Researcher: The target is a lipocalin family protein from Flavobacteriaceae, possibly a single domain of it. The site spans strands and loops, mixing aromatic and acidic side chains.

The target sequence: MLLTFVSACSSDDDNNNNESDGTLVGTWIGVSSTFNGQNSGVPDNSIVKFTADNRTEFVYEGFGNNGEDITEYGDWSKNGSTLTITWDDADPGFENYILNITELTESSLKWETEISGEGTLTEAFIKQ

The starting minibinder, 63 residues long: SLLEFVRAMVEELLERVEKSNPERYEQIEKIARKLEAEPSESAAIKALPALRRMQSKFPPAAR

Predicted complex (target, then binder):
């Protein structure tokens, strides 16, 4: 009789998109780059980091003018397999860096991008 | 060839940043020097990720 006031509207709305995005969160170490199926080994920039607050860091080892590492910062956003990087130092209206994720697991990340008129560049990473 | 394409990509990027971003100019030159020390298709492929990312940051030179 007195239980009629227990009408819960809360419950099972789970933000599954956030949990998919959570798989990307972490630090990734580059292990190969491939162009049109041709593999060349480890790329020059070997560390990429994604954080849960939608920030990203790309580390370019030894690229500084005095041999120091350079880190480039931006925002990331993911919609399905499409990963978009907006660099902090790019023009706001300039083209974003758009990547197509082809593999994402707890330990493996692969993505591809187009090199205009030439083909497809694929990068592969393992999670730290 | 891919090596000639990557060389052209480097030259175009250097033009984009020459006046506006001398620090980036030197960084792109480092990529070019590393490539030219041991030129090959493999070296060109290794350079592509950094070069593609720099393309995404700097608009083409004005006409």
């Amino acid at each position: 009789m007195l239980l009629t006031f227990v009408s819960a509207c809360s419950s099972d709305d789970d933000n599954n998109n956030n949990e998919s995005d959570g798989t990307l969160v972490g630090t990734w170490i580059g292990v190969s780059s491939t162009f049109n199926g041709q593999n060349s080994g480890v790329p020059d920039n070997s560390i990429v980091k994604f954080t849960a607050d939608n920030r990203t860091e790309f580390v370019y080892e030894g690229f500084g003018n005095n041999g120091e590492d350079i880190t480039e910062y931006g925002d990331w956003s993911k919609n399905g397999s499409t990963l978009t990087i907006t660099w902090d130092d790019a023009d706001p209206g300039f083209e974003n860096y758009i990547l197509n994720i082809t593999e994402l697991t707890e330990s493996s990340l692969k993505w591809e991008t187009e090199i205009s008129g030439e083909g497809t560049l694929t990068e592969a990473f393992i999670k730290q | 060839s891919l090596l000639e394409f990557v060389r052209a990509m480097v030259e175009e990027l250097l033009e984009r940043v020459e006046k506006s971003n001398p620090e980036r100019y030197e960084q792109i030159e480092k990529i070019a020097r590393k490539l030219e020390a041991e030129p090959s298709e493999s070296a060109a492929i290794k350079a592509l990720p950094a070069l593609r990312r720099m393309q995404s940051k700097f608009p083409p030179a004005a006409r």

Modeller: All structures and effects of substitutions here are inferred from computation, not measured. Each round is compared with the baseline, the best design so far.

Researcher: How does A47L with F58Y rank against the start?

Modeller: Above it in predicted binding, so both enter the baseline. Binder position 47, in helix 3, loses a glancing contact with target D44, while loop position 58 still only grazes target F94. These contacts don't explain the gain, and neither substitution can be credited alone.

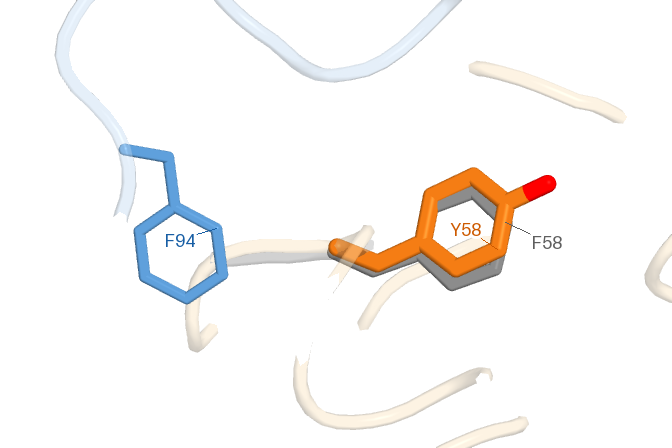
Binder F58Y beside target F94, with the old side chain gray, the new one orange and the target blue. Throughout, dashed lines are the polar contacts of just the one model drawn; the description keeps to bonds found in a majority of the models.

Researcher: Does P49K leave binding unchanged?

Modeller: No, predicted binding falls sharply. The helix 3 proline rests against target L121 and E123. Lysine keeps both, adding salt bridges to target D44 and E123 and a hydrogen bond to S33, but helix 2 loses contacts. The longer side chain may disturb how the binder sits.

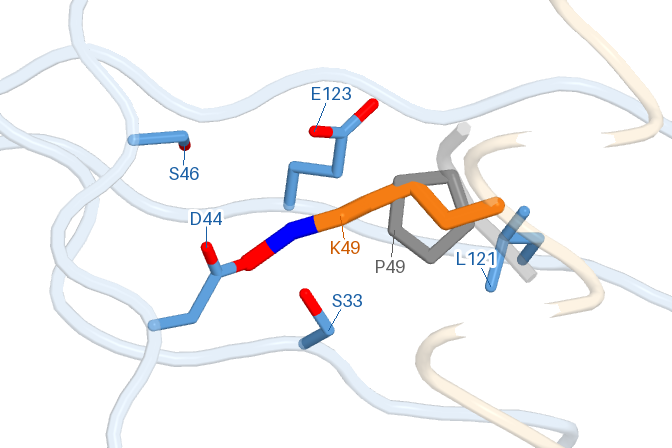
P49K with target S33, D44, L121 and E123.

Researcher: Does K30N hold the target more tightly?

Modeller: Seemingly not; its modelled grip stays similar, and K30 remains. Either side chain hydrogen-bonds from helix 2 to the backbone of target G64, so the charge appears dispensable.

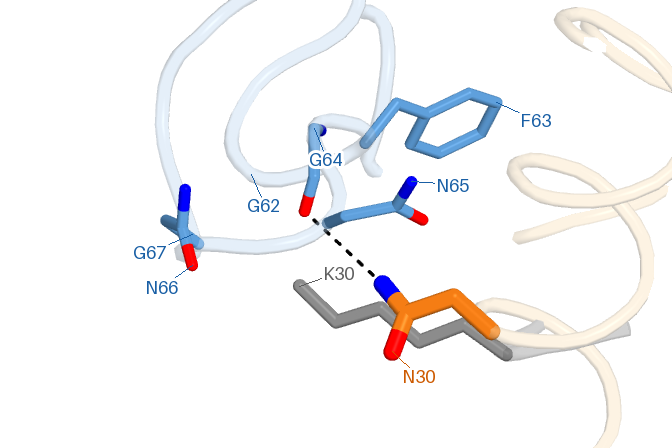
K30N beside the target loop from G62 to G67.

Researcher: Where does S42T rank?

Modeller: Level with the baseline in the predictions, so serine stays. Its hydrogen bond from helix 3 to the backbone of target S40 gives way to threonine packing against that residue, apparently an even trade.

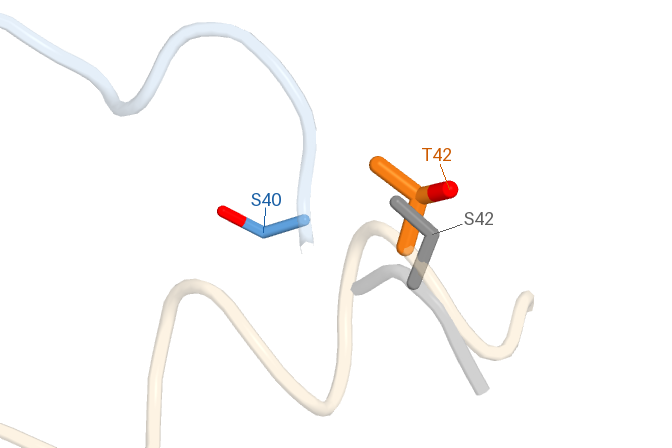
S42T with target S40.

Researcher: Is binding the same with P49M?

Modeller: No, it is predicted to drop steeply. Methionine still meets target L121 and E123, but binder L48 loses target L121 and helix 2's hydrogen bonds rearrange. Together with the lysine result, this suggests that proline's compact, rigid ring fits better than a long chain.

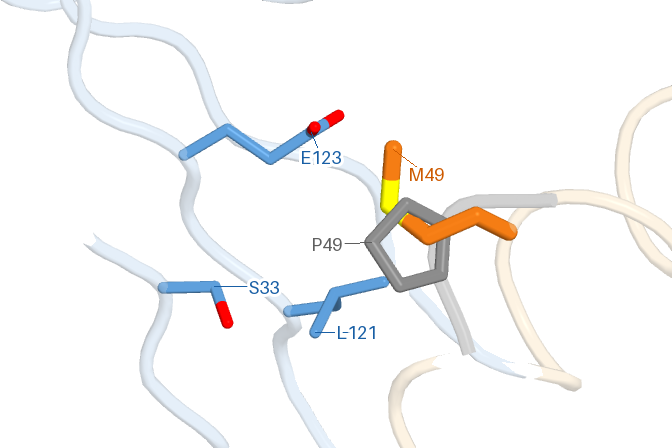
P49M with target S33, L121 and E123.

Researcher: Does I45Y tighten the hold?

Modeller: Seemingly not; the predicted grip loosens. Isoleucine in helix 3 nestles against target F35, Q38 and S40, whereas tyrosine keeps only S40. Its broad ring probably fits this patch poorly.

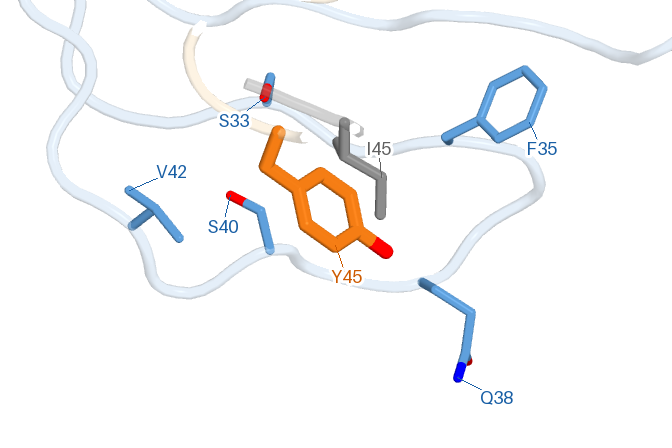
I45Y with target F35, Q38 and S40.

Researcher: How does K46Q compare with the baseline?

Modeller: Level in computed binding, and K46 is retained. Both side chains lie against target V42 from helix 3, a nonpolar contact that presumably needs no charge.

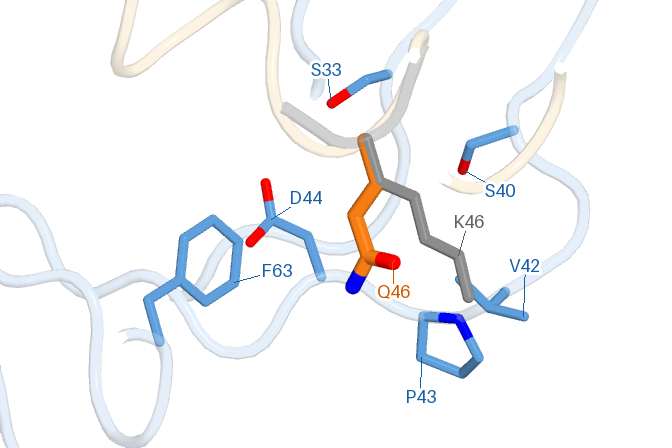
K46Q with target V42, P43 and D44.

Researcher: Do E26Q and K57D together leave binding unchanged?

Modeller: No, predicted binding is far weaker. In the baseline, E26 in helix 2 hydrogen-bonds to target N65, while K57 in helix 3 forms salt bridges with target E72 and D89 and touches W87. The variant cannot be placed reliably, so its contacts are unknown. Aspartate might repel those acids, but the two substitutions aren't separated.

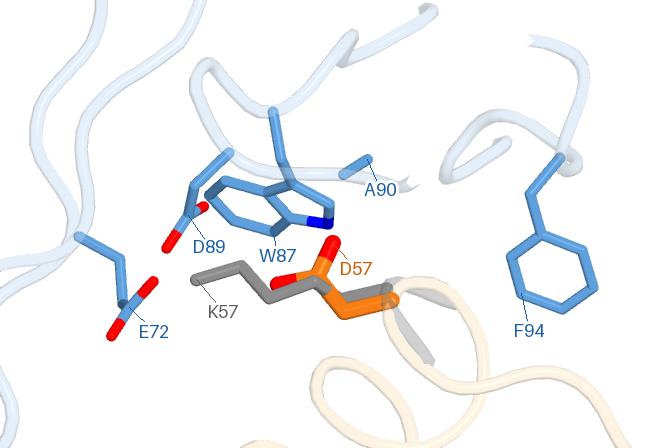
K57D, overlaid on the baseline's pose, with target E72, W87 and D89.

Researcher: Does K57A grip more tightly?

Modeller: Apparently not; the modelled grip loosens greatly. Alanine still touches target W87 but cannot pair with E72 or D89. That points to a need for positive charge reaching this acidic patch.

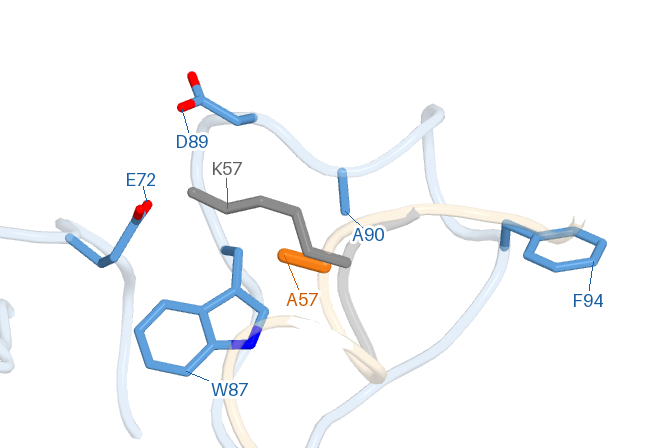
K57A with target E72, W87 and D89.

Researcher: Where does I45R stand?

Modeller: Below the baseline in predicted binding. Arginine preserves the packing with target F35, Q38 and S40 and adds a hydrogen bond to Q38, so the contacts don't account for the decline. Given the tyrosine result, a compact hydrophobic residue may suit best.

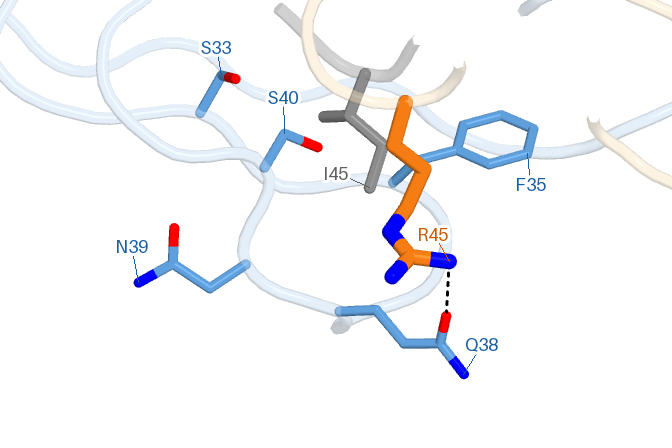
I45R with target F35, Q38 and S40.

Researcher: Is binding unaffected by R24L?

Modeller: No, computed binding goes down sharply. Arginine reaches from helix 2 to form a salt bridge with target E72, while leucine finds no lasting partner. Nearby, binder E26 and Q27 lose target N65 and I70, suggesting that the bridge steadies this helix against the site.

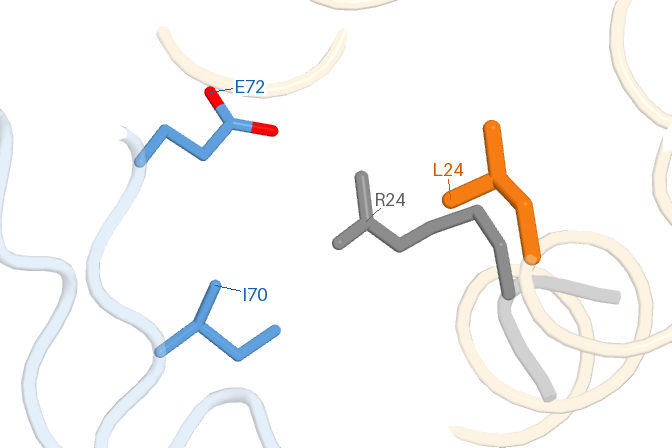
R24L with target I70 and E72.

Researcher: Does R24I hold on more firmly?

Modeller: Seemingly not; its predicted grip loosens, though less than with leucine. Isoleucine also forfeits the bridge to target E72 without a stable replacement. The lost charge pairing is the likely shared cost.

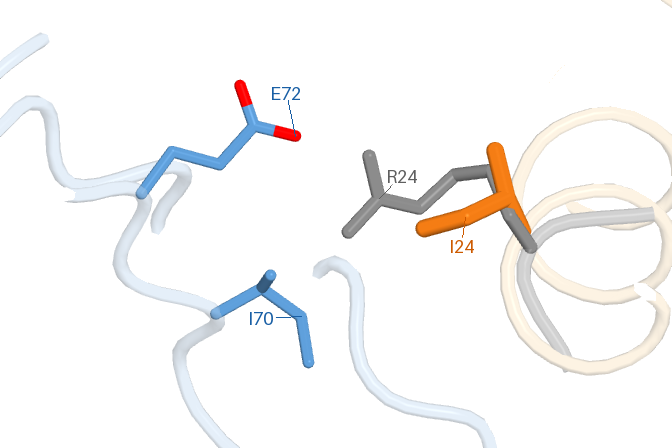
R24I with target I70 and E72.

Researcher: How does R53K rank?

Modeller: Below the baseline, as modelled. Arginine in helix 3 lies among target F58, Y60, W87 and Y97 and forms a salt bridge with E123. Lysine keeps target Y60 and W87 and pairs with E72 instead. Its compact charge may be less comfortable among aromatic rings than arginine's flat, spread-out one.

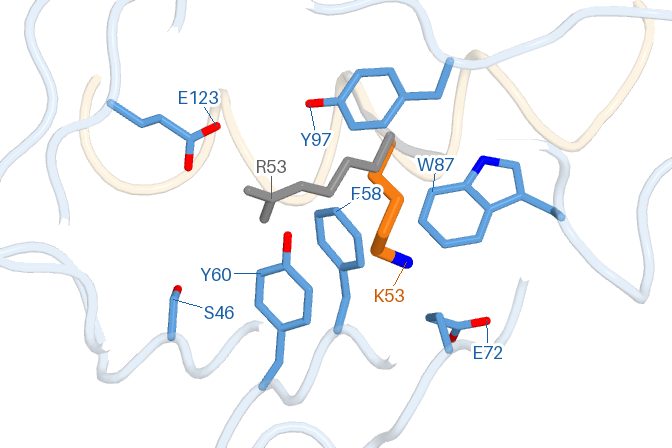
R53K with target F58, Y60, E72, W87, Y97 and E123.

Researcher: Does R53M leave binding as it is?

Modeller: No, predicted binding rises greatly, and M53 joins the baseline. Methionine gives up the bridge to target E123 and touches Y60, E72 and W87, the same neighbours as lysine. This suggests that the aromatic pocket prefers a flexible, uncharged occupant, which avoids the cost of stripping water from a charge. In helix 1, binder F5 also gains target F35, and binder M9 gains target I115.

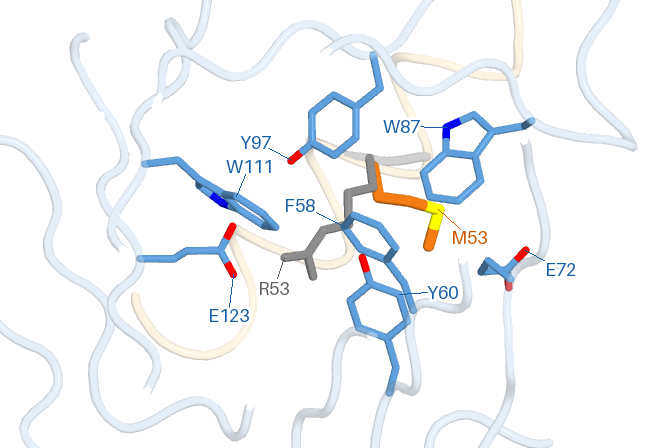
R53M with target Y60, E72, W87 and E123.

Researcher: Does A50V give a tighter hold?

Modeller: Seemingly yes; the modelled grip strengthens, and V50 is carried forward. Both residues meet target Y60 and F63 from helix 3, but valine's extra methyl groups probably fill the space against those rings better. The gain comes even though binder K57 loses its salt bridge to target D89.

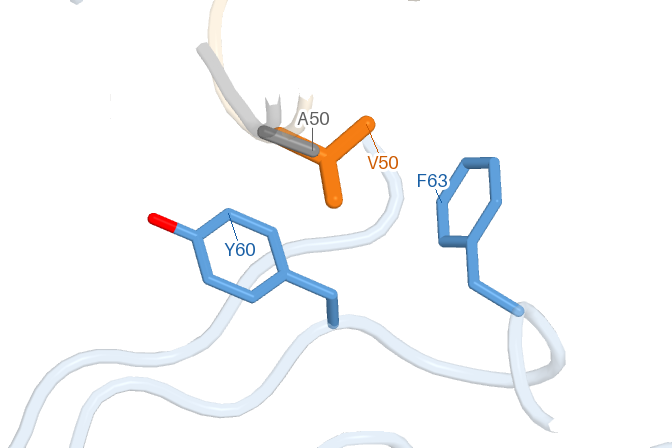
A50V with target Y60 and F63.

Researcher: How does S42E compare?

Modeller: It ranks below the baseline in predicted binding. Glutamate replaces the hydrogen bond to target S40's backbone with packing. Threonine makes that trade without penalty, albeit in an earlier baseline, so glutamate's length or negative charge is the likelier cause.

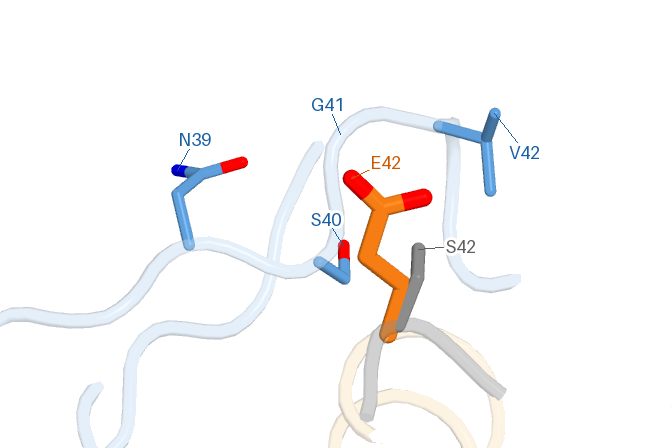
S42E beside the target loop from N39 to V42.

Researcher: Is binding unchanged with F5Y and R24A?

Modeller: No, it is predicted to fall a long way. In helix 1, tyrosine keeps target I115 and E118, loses F35 and hydrogen-bonds to the backbone of S116. Binder A24 has no bridge to target E72. The earlier replacements of R24 make that loss a plausible cause, but F5Y's own effect is unknown.

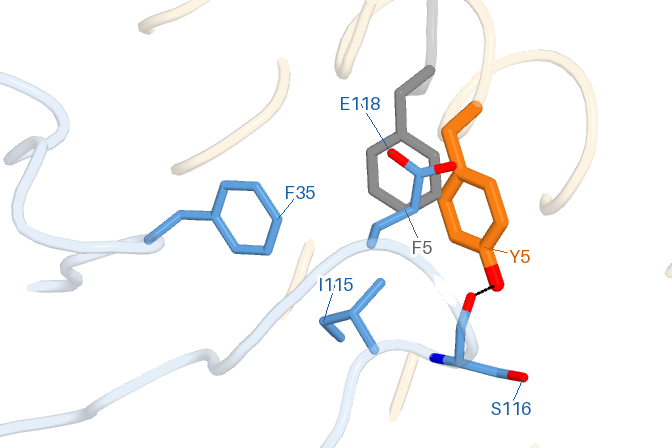
F5Y with target F35, I115, S116 and E118.

Researcher: Which design comes out best overall?

Modeller: The one carrying A47L, A50V, R53M and F58Y. It is predicted to bind far better than the start, with a confidently modelled interface.

Its sequence: SLLEFVRAMVEELLERVEKSNPERYEQIEKIARKLEAEPSESAAIKLLPVLRMMQSKYPPAAR

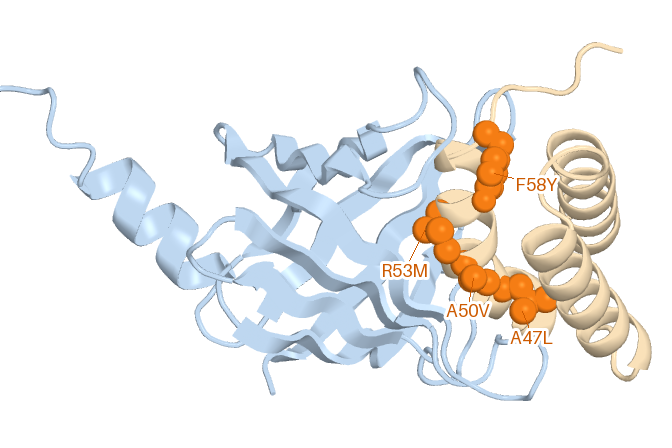
The final complex, with the target pale blue, the binder pale orange and the substituted side chains as orange spheres.

Researcher: What does this target want from a binder?

Modeller: The predictions favor a hydrophobic face on helix 3. Binder I45 sits against target Q38 and S40, compact P49 against target S33 and E123, V50 against target Y60 and F63, and uncharged M53 against target Y60 and W87. They also favor long, positive side chains at binder positions 24 and 57, both pairing with target E72. Binder L47 and Y58 are supported only as a pair, while positions 30, 42 and 46 tolerate the modest, neutral polar replacements tried.

On the binder, the predictions argue against long side chains at 49, tyrosine or arginine at 45, glutamate at 42, positive charge at 53, and removing it at 24 or 57. An added salt bridge or hydrogen bond does not by itself promise better predicted binding; the side chain also has to suit its surroundings.